# Editing an antibody Fv against a DUF5666 domain

## The starting design

The starting design was an antibody Fv set against a DUF5666 domain-containing protein from an Acidobacteriota bacterium. All structures and outcomes here were computed, not measured by experiment.

Target: MTRTLTAALVAVLTAGAAYAHHSYGAYYENQTITIEGTLETIRFANPHVIMTLRTDAQQLYTLEWQNLVQLRHGNVGPTTLKAGDRIVVIGSPPRDPSSHMITLLREISRPSDGWRWRRTTRQ

Starting design: VH: DVQLVESGGGLVQPGGSRKLSCSASGFTISDYNMHWVRQAPEKGLEWVAYIFYVGSIKYYADTVKGRFTISRDDPKNTLFLQMTSLRSEDTAMYYCVRMEVQQSGEVDIFWGQGTTLTVSS VL: DIVMTQATSSVPVTPGESVSISCRSSKSLLRSDGYTSLYWFLQRPGQSPQLLIYRASNRASGVPDRFSGSGSGTAFTLTISRLEAEDVGVYYCMQFGNGKWTFGAGTKLELK

Modelled complex:
């Protein structure tokens, strides 16, 4: 009985710790890169809104945005951006450039009408 | 204090060239979307050109496309409008305009005082 | 391209009255999330234009509450309640879409 309770407590703490500590170790989190392209897909869902962006050079990037609670506080909903939108994105590049994953997004802009989103805790 | 000061207007012959300048102070020009807007004598407002704050993206009115080039010199904090093949209908007051869209979605637009270009036939 | 139409070129006004100015777009300015890139400016005699309204209905900072914007899609209205003498000048609507600004021709308010 005591060993089973200890194992359950360790599993809960480990799961809680892993869930609470989103790692950016695969990224240069204090650096930014700017990319411009056409939005192809958007999955507006937790734990992160995921987008794909195609550049004029035909390179596809995957963009990891915020969670739904954070985005709703910033007045971003599931129809704010759509496929076909031309956007400029500023975020942290991956340590492995071949992954083409961008996270810690600081800004998203739509030059066609001046719409802009900025992360409120941007460094 | 935010300030936009246009210069470089004056008299030019048809077919001539002119470069307008807009000196910005109190802010960093490369952080903002910048526009040129013109107004012919006794006429309405006409938008001319736009440079997005990520400086490679530029837009032009159809009436000036191919003749005018918007640019900026970030070290000098200055916006430019290079004009070529000038026509009498390009005669106008030219305004430098700063646009800001804040996180809240609030929009602020700041206008300079303008510089007058006269294209005399 | 989008055409912006202000059908009325001039309106004689008297201080204290309410005045409405209309603007129409040739295409809907409404995005699926309600974002509408429609602006109103006032140009007083001898001055640079001043932003009054952004996104169809929002007053810019420092603009008195007697100014209000309304409308959606293709039809927009600027309303001035209790008009003051300093409100005379030319009113422009403008859309920002496809990377371009398009102004209406303007509506001049002038004292009777």
């Amino acid at each position: 009985m005591t060993r089973t309770l200890t194992a359950a407590l360790v599993a809960v703490l480990t799961a809680g710790a892993a869930y609470a500590h989103h790692s950016y170790g695969a990224y240069y989190e204090n650096q930014t890169i700017t990319i411009e392209g056409t939005l192809e897909t958007i999955r507006f869902a937790n734990p992160h809104v995921i987008m794909t962006l195609r550049t004029d050079a035909q390179q596809l990037y995957t963009l990891e945005w915020q969670n739904l609670v954070q985005l709703r506080h910033g007045n971003v909903g599931p129809t704010t951006l759509k496929a076909g939108d031309r956007i400029v994105v500023i975020g942290s590049p991956p340590r492995d450039p071949s992954s083409h994953m961008i996270t810690l997004l600081r800004e998203i802009s739509r030059p066609s009408d001046g719409w802009r989103w900025r992360r409120t805790t941007r460094q | 204090d935010v300030q936009l000061v246009e210069s470089g207007g004056g008299l030019v012959q048809p077919g001539g060239s002119r470069k307008l300048s807009c000196s910005a102070s109190g802010f960093t020009i490369s952080d903002y979307n910048m526009h040129w807007v013109r107004q012919a004598p006794e006429k309405g407002l006409e938008w001319v050109a736009y440079i997005f704050y990520v400086g490679s993206i530029k837009y032009y009115a159809d009436t000036v496309k191919g003749r005018f080039t918007i640019s900026r010199d970030d070290p000098k904090n200055t916006l430019f409008l290079q004009m070529t093949s000038l026509r009498s209908e390009d005669t106008a007051m030219y305004y430098c305009v700063r646009m800001e869209v804040q996180q809240s979605g609030e929009v602020d637009i700041f206008w300079g005082q303008g510089t007058t270009l006269t294209v005399s036939s | 391209d989008i055409v912006m139409t202000q059908a009325t070129s001039s309106v004689p006004v008297t201080p204290g009255e309410s005045v409405s100015i209309s603007c129409r777009s040739s295409k809907s300015l409404l995005r699926s999330d309600g974002y509408t890139s429609l602006y109103w400016f006032l140009q007083r005699p001898g001055q640079s234009p001043q932003l009054l309204i952004y996104r169809a209905s929002n007053r810019a900072s420092g603009v008195p509450d007697r100014f209000s914007g309304s409308g959606s899609g293709t039809a927009f209205t600027l309303t001035i309640s209790r008009l003051e003498a300093e409100d005379v000048g030319v009113y422009y609507c403008m859309q920002f879409g496809n990377g371009k600004w398009t102004f209406g021709a303007g509506t001049k308010l002038e004292l009777k």

Binder residues are marked HC (heavy chain) or LC (light chain), and unmarked residues belong to the target. Numbering runs sequentially along each chain.

The Fv gathered around the target's P111–D113 loop. In CDR-H2, HC Y50 hydrogen-bonded to the P111 backbone, while HC F52, HC I57 and HC Y59 rested against that proline. CDR-L3 met S112 through G114, and CDR-H3 reached along the following strand to R118. In CDR-L1, LC R31 formed a salt bridge with D85. This design was the first running best.

## Candidate 1: HC Y50F + LC R31K + LC G99E

Once these edits were introduced, the predicted interaction weakened sharply. Without its hydroxyl, HC F50 could not bond to P111. LC K31 lost arginine's links to D85 and the T80 backbone but stayed near positively charged R110. LC E99 added packing against P111 and S112, and the pose shifted. The lost polar contacts probably outweighed the gains.

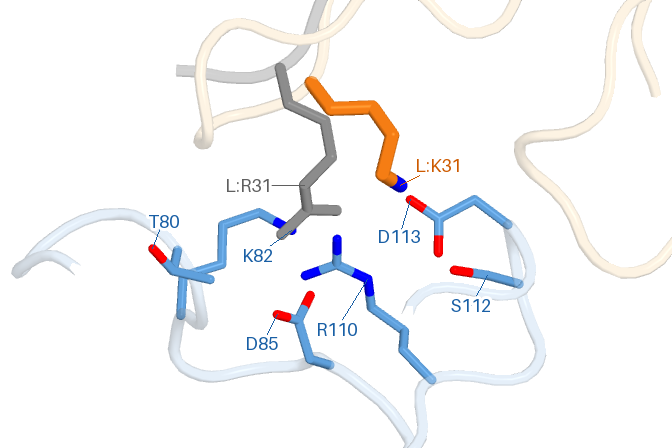
LC R31K, with the old side chain gray, the new one orange, and target residues including T80, D85 and R110 blue. Dashes in these pictures mark polar contacts in a single prediction; only those that persist from model to model count as bonds in the text.

## Candidate 2: HC F52Y + LC S37P + LC N98Q

This set amounted to a large downgrade in predicted binding. HC Y52 hydrogen-bonded to S109 but gave up hydrophobic contact with V88. LC Q98 kept the backbone bond to S112. LC P37 pressed against D113, and LC R31 lost its T80 bond, perhaps because proline constrained CDR-L1.

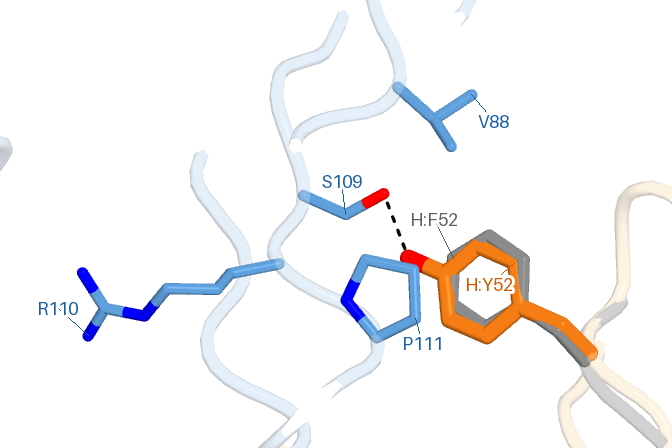
HC F52Y beside target V88, S109 and P111.

## Candidate 3: HC Y50V + LC R31F + LC G97N

This variant was predicted to associate far less readily than the running best. No reliable pose emerged, so its contacts are unknown. Chemically, HC V50 lacked the hydroxyl that had bonded to P111, LC F31 had no charge to offer D85, and LC N97 added bulk where glycine had grazed S112.

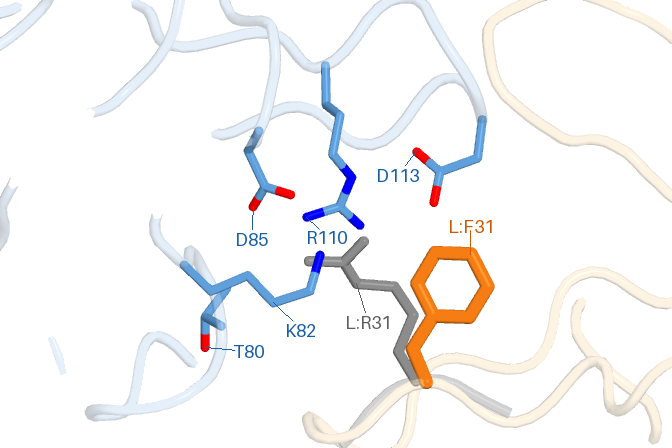
LC R31F laid onto the earlier design's pose, near target T80, D85 and R110.

## Candidate 4: HC Y50E + LC Y39F + LC F96Y

Under these edits, modelled binding was worse. HC E50 lost the P111 bond and found no steady partner, while LC F39 lost a faint contact with D113. LC Y96 covered the same residues as phenylalanine had. HC I57 also left E36 and P111 for V88, suggesting a looser hold on the proline.

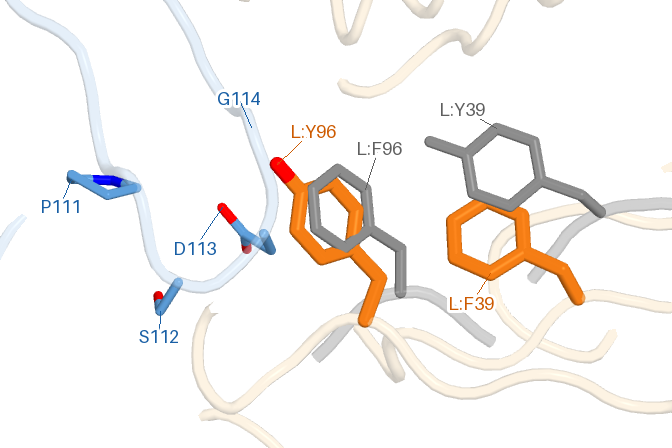
LC F96Y + LC Y39F beside target P111 through G114.

## Candidate 5: HC Y50H + LC Y35W + LC S37E

What happened to predicted binding here was a steep fall, and the complex could not be placed with confidence. HC H50 may have been too short to reach P111, and LC W35 too bulky for tyrosine's place against D113 and W115. LC E37 may also have been repelled by acidic D113.

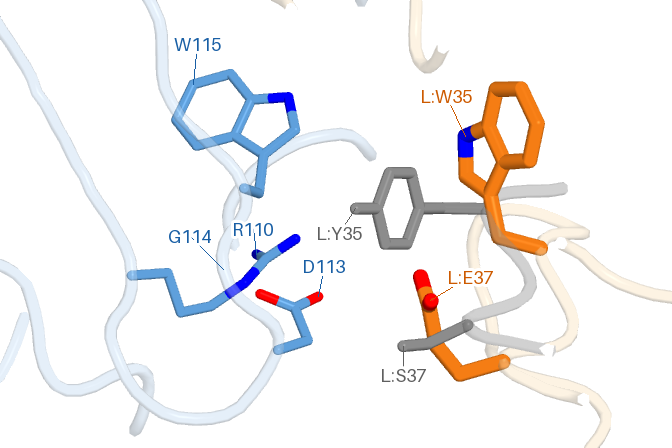
LC Y35W + LC S37E with target R110, D113 and W115.

## Candidate 6: HC V101I + LC F96Y

With this pair in place, the computed interaction weakened greatly. HC I101 lay against G114 as valine had, and LC Y96 kept D113 and G114 but lost S112. Elsewhere, LC R31 exchanged its T80 bond for a salt bridge with D113, and HC Q103 lost its packing against R118. These modest changes do not explain so large a drop.

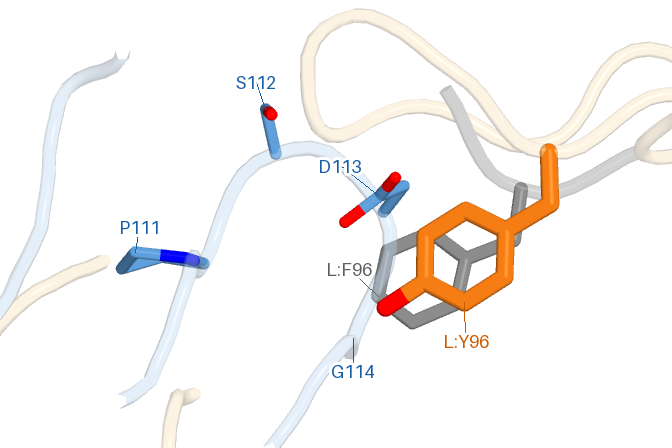
LC F96Y with target S112, D113 and G114.

## Candidate 7: HC F52W + HC Y59I + LC F96H

These edits were a severe downgrade to expected binding, with no dependable pose to inspect. They replaced three aromatic residues that had lain against P111 through G114. Possibly HC W52 crowded the V88 and P111 patch, while HC I59 and the more polar LC H96 covered the loop less well.

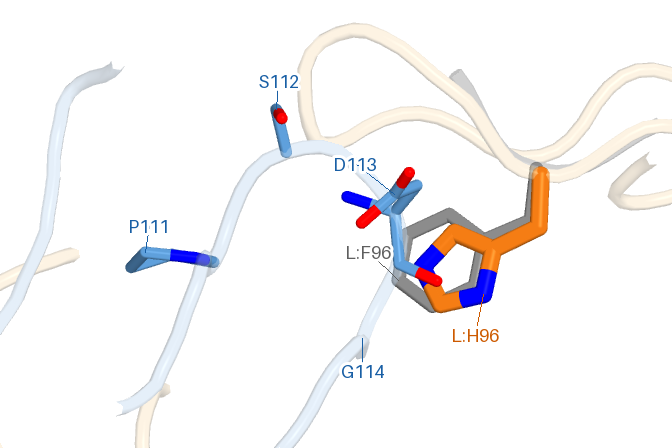
LC F96H laid onto the earlier design's pose, beside target P111 through G114.

## Candidate 8: HC I57V + LC Y35S

This variant was expected to associate less readily than the running best. HC V57 still reached P111 but no longer E36, and LC S35 lost the ring's contacts with D113 and W115. Shortening both side chains probably left less surface buried.

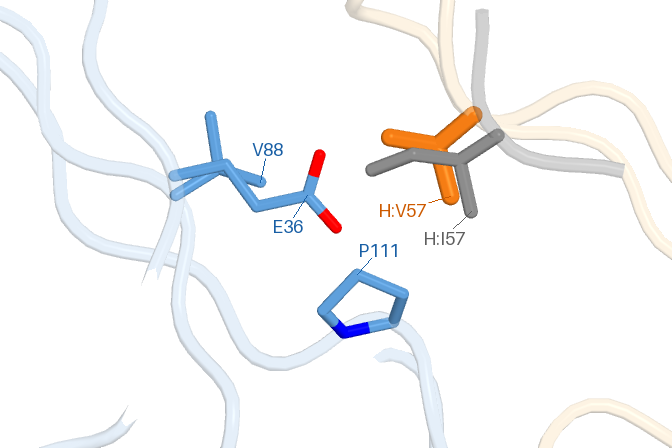
HC I57V near target E36, V88 and P111.

## Candidate 9: HC D31G + HC Q103S + LC G99S

Under these edits, predicted binding was better. HC Q103 had lain against W117 and R118. The smaller HC S103 settled against W115 and W117, bonded to the G74 backbone, and paired backbone to backbone with R116, as did HC V101. HC E100 gained a salt bridge with R118.

Where aspartate had only brushed R116, the HC G31 backbone bonded to R116 and R118. LC S99 added a bond to the P111 backbone. A closer fit along the strand plausibly helped, though no single edit can be credited. All three were carried forward in the new running best.

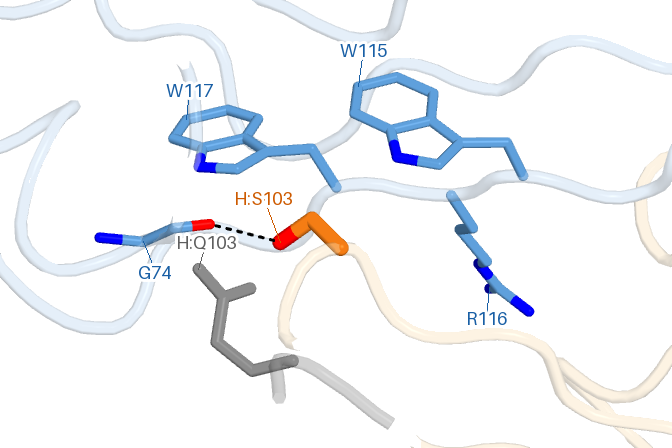
HC Q103S, with the old binder laid onto the new pose, near target G74 and W115 through W117.

## Candidate 10: HC Y50F + LC S37F + LC S99D

Computed binding went down with this set. HC F50 and LC D99 each lost a hydrogen bond to the P111 backbone, as neither side chain can donate one. LC F37 gained contact with D113, but LC Y35 lost it. Packing apparently did not make up for the two hydroxyls.

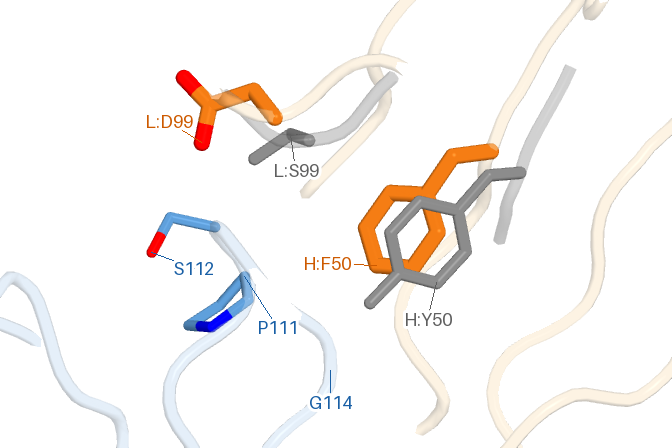
LC S99D + HC Y50F around target P111, S112 and G114.

## Candidate 11: HC M99E + HC S103Q + LC S99G

Once these edits were made, the predicted interaction stayed about the same, and they were not kept. HC Q103 left the W115–W117 stretch for R118 and the R119 backbone, LC G99 lost the P111 bond, and HC E99 only skimmed G114. New contacts from HC V101 to R116 and R118 may have compensated. Neither serine appeared essential in this setting.

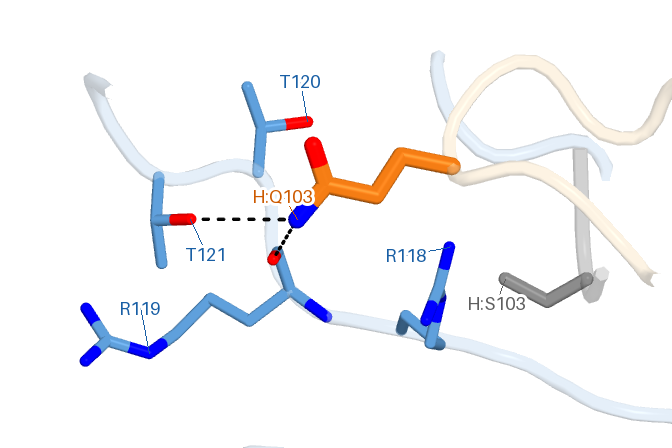
HC S103Q, with the old binder laid onto the new pose, near target R118 through T121.

## Candidate 12: HC Y59F + HC S104Q

This pair was roughly neutral for modelled binding and was not carried forward. HC F59 met P111 as tyrosine had, suggesting that this hydroxyl was dispensable. HC Q104 made fuller contact with G74 than serine had, while HC V101 lost W115.

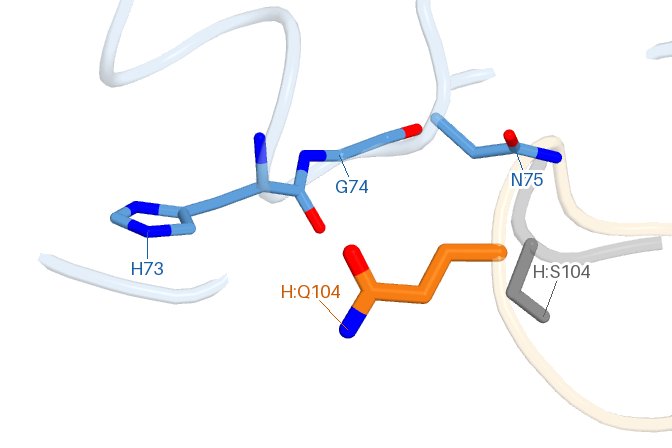
HC S104Q beside target H73, G74 and N75.

## Candidate 13: HC G31Q + LC F96Y

This variant was computed to associate less readily than the running best. HC Q31 kept the backbone bonds to R116 and R118, and LC Y96 still covered S112 through G114. The contacts leave the loss unexplained.

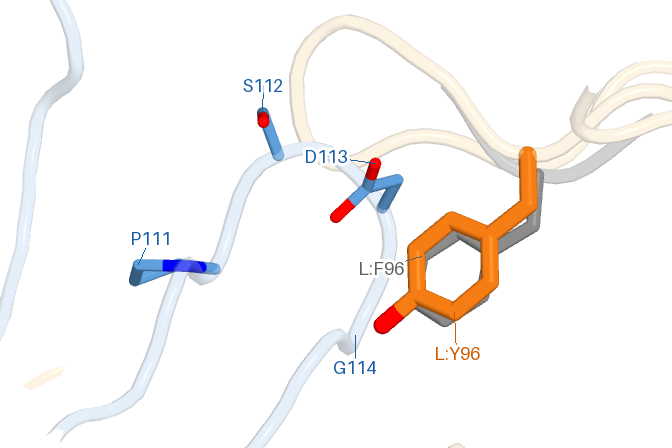
LC F96Y against target P111 through G114.

## Candidate 14: HC S103L + LC S32T + LC D33S

Under these edits, expected binding was worse. HC L103 moved to R118 and T120, giving up serine's bonds to G74 and R116, and HC E100 lost its salt bridge. LC T32 gained packing against T79, while LC S33 drew back from T79 and T80. Glutamine at HC 103 had moved similarly in candidate 11 without a net cost, so leucine's nonpolar side chain or the CDR-L1 edits may have made the difference.

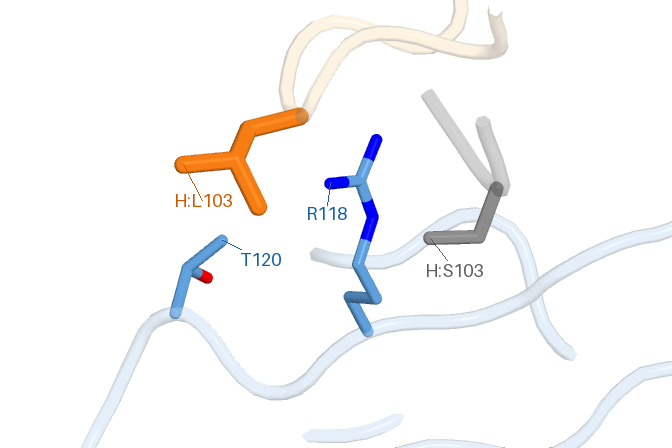
HC S103L, with the old binder laid onto the new pose, near target R118 and T120.

## Candidate 15: HC Y59S + HC Q102L

Predicted binding went up with this pair. Glutamine had scarcely reached R116, whereas HC L102 lay against both R116 and R118, whose long aliphatic stems can suit a hydrophobic partner. HC S59 let go of P111, but HC I57 regained it, and the HC S103 backbone bonded to N75. These gains apparently outweighed the lost bonds from HC G31 to R118 and HC Y53 to S109. Both edits joined the running best.

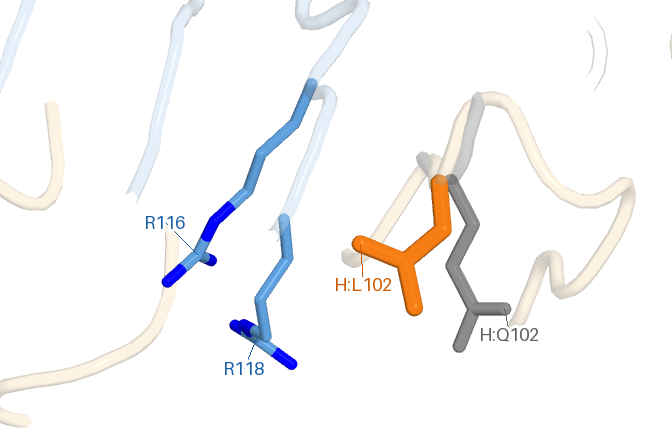
HC Q102L beside target R116 and R118.

## Candidate 16: HC V54F + HC V101N + LC R31E

Once these edits were introduced, the modelled interaction weakened drastically. HC F54 added V88 to its contact with T34, and HC N101 added a bond to the D113 backbone. LC E31, however, lost T80, D85 and R110, retaining only a glancing contact with K82. Reversing the charge near D85 was the likeliest cause.

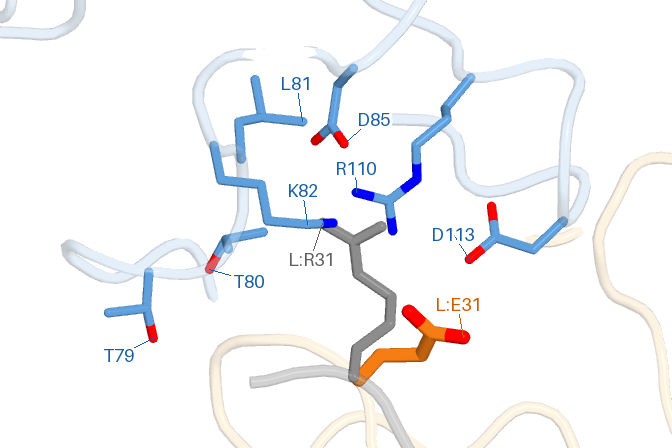
LC R31E among target T80, K82, D85 and R110.

## The final design

Candidate 15 was the best overall. It carried HC D31G + HC Y59S + HC Q102L + HC Q103S + LC G99S and was predicted to bind better than the start, with a confidently modelled interface.

Final design: VH: DVQLVESGGGLVQPGGSRKLSCSASGFTISGYNMHWVRQAPEKGLEWVAYIFYVGSIKSYADTVKGRFTISRDDPKNTLFLQMTSLRSEDTAMYYCVRMEVLSSGEVDIFWGQGTTLTVSS VL: DIVMTQATSSVPVTPGESVSISCRSSKSLLRSDGYTSLYWFLQRPGQSPQLLIYRASNRASGVPDRFSGSGSGTAFTLTISRLEAEDVGVYYCMQFGNSKWTFGAGTKLELK

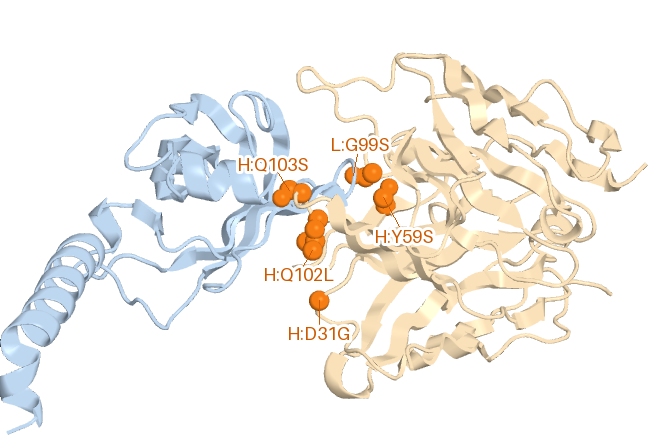
The whole final complex, with the target pale blue, the binder pale orange, and side chains that differ from the start as orange spheres.

## What this target wants

Because edits always came in groups, preferences at single positions remain inferences. Around the target's P111–D113 loop, the predictions favored a hydrogen-bonding tyrosine at HC 50, phenylalanines at HC 52 and LC 96, and tyrosine at LC 35. They favored arginine at LC 31, reaching D85 and T80 despite the positive charges nearby.

Along the W115–R118 strand, they favored backbone hydrogen bonds, with glycine at HC 31, a hydrophobic leucine at HC 102, and HC E100 paired with R118. Serines at HC 103 and LC 99 fitted well but seemed replaceable, and HC 59 did not need its ring.

The predictions argued against replacing HC Y50 or LC R31, making either phenylalanine larger or more polar, or putting proline or bulkier residues at LC 37. Every candidate with such an edit fared worse.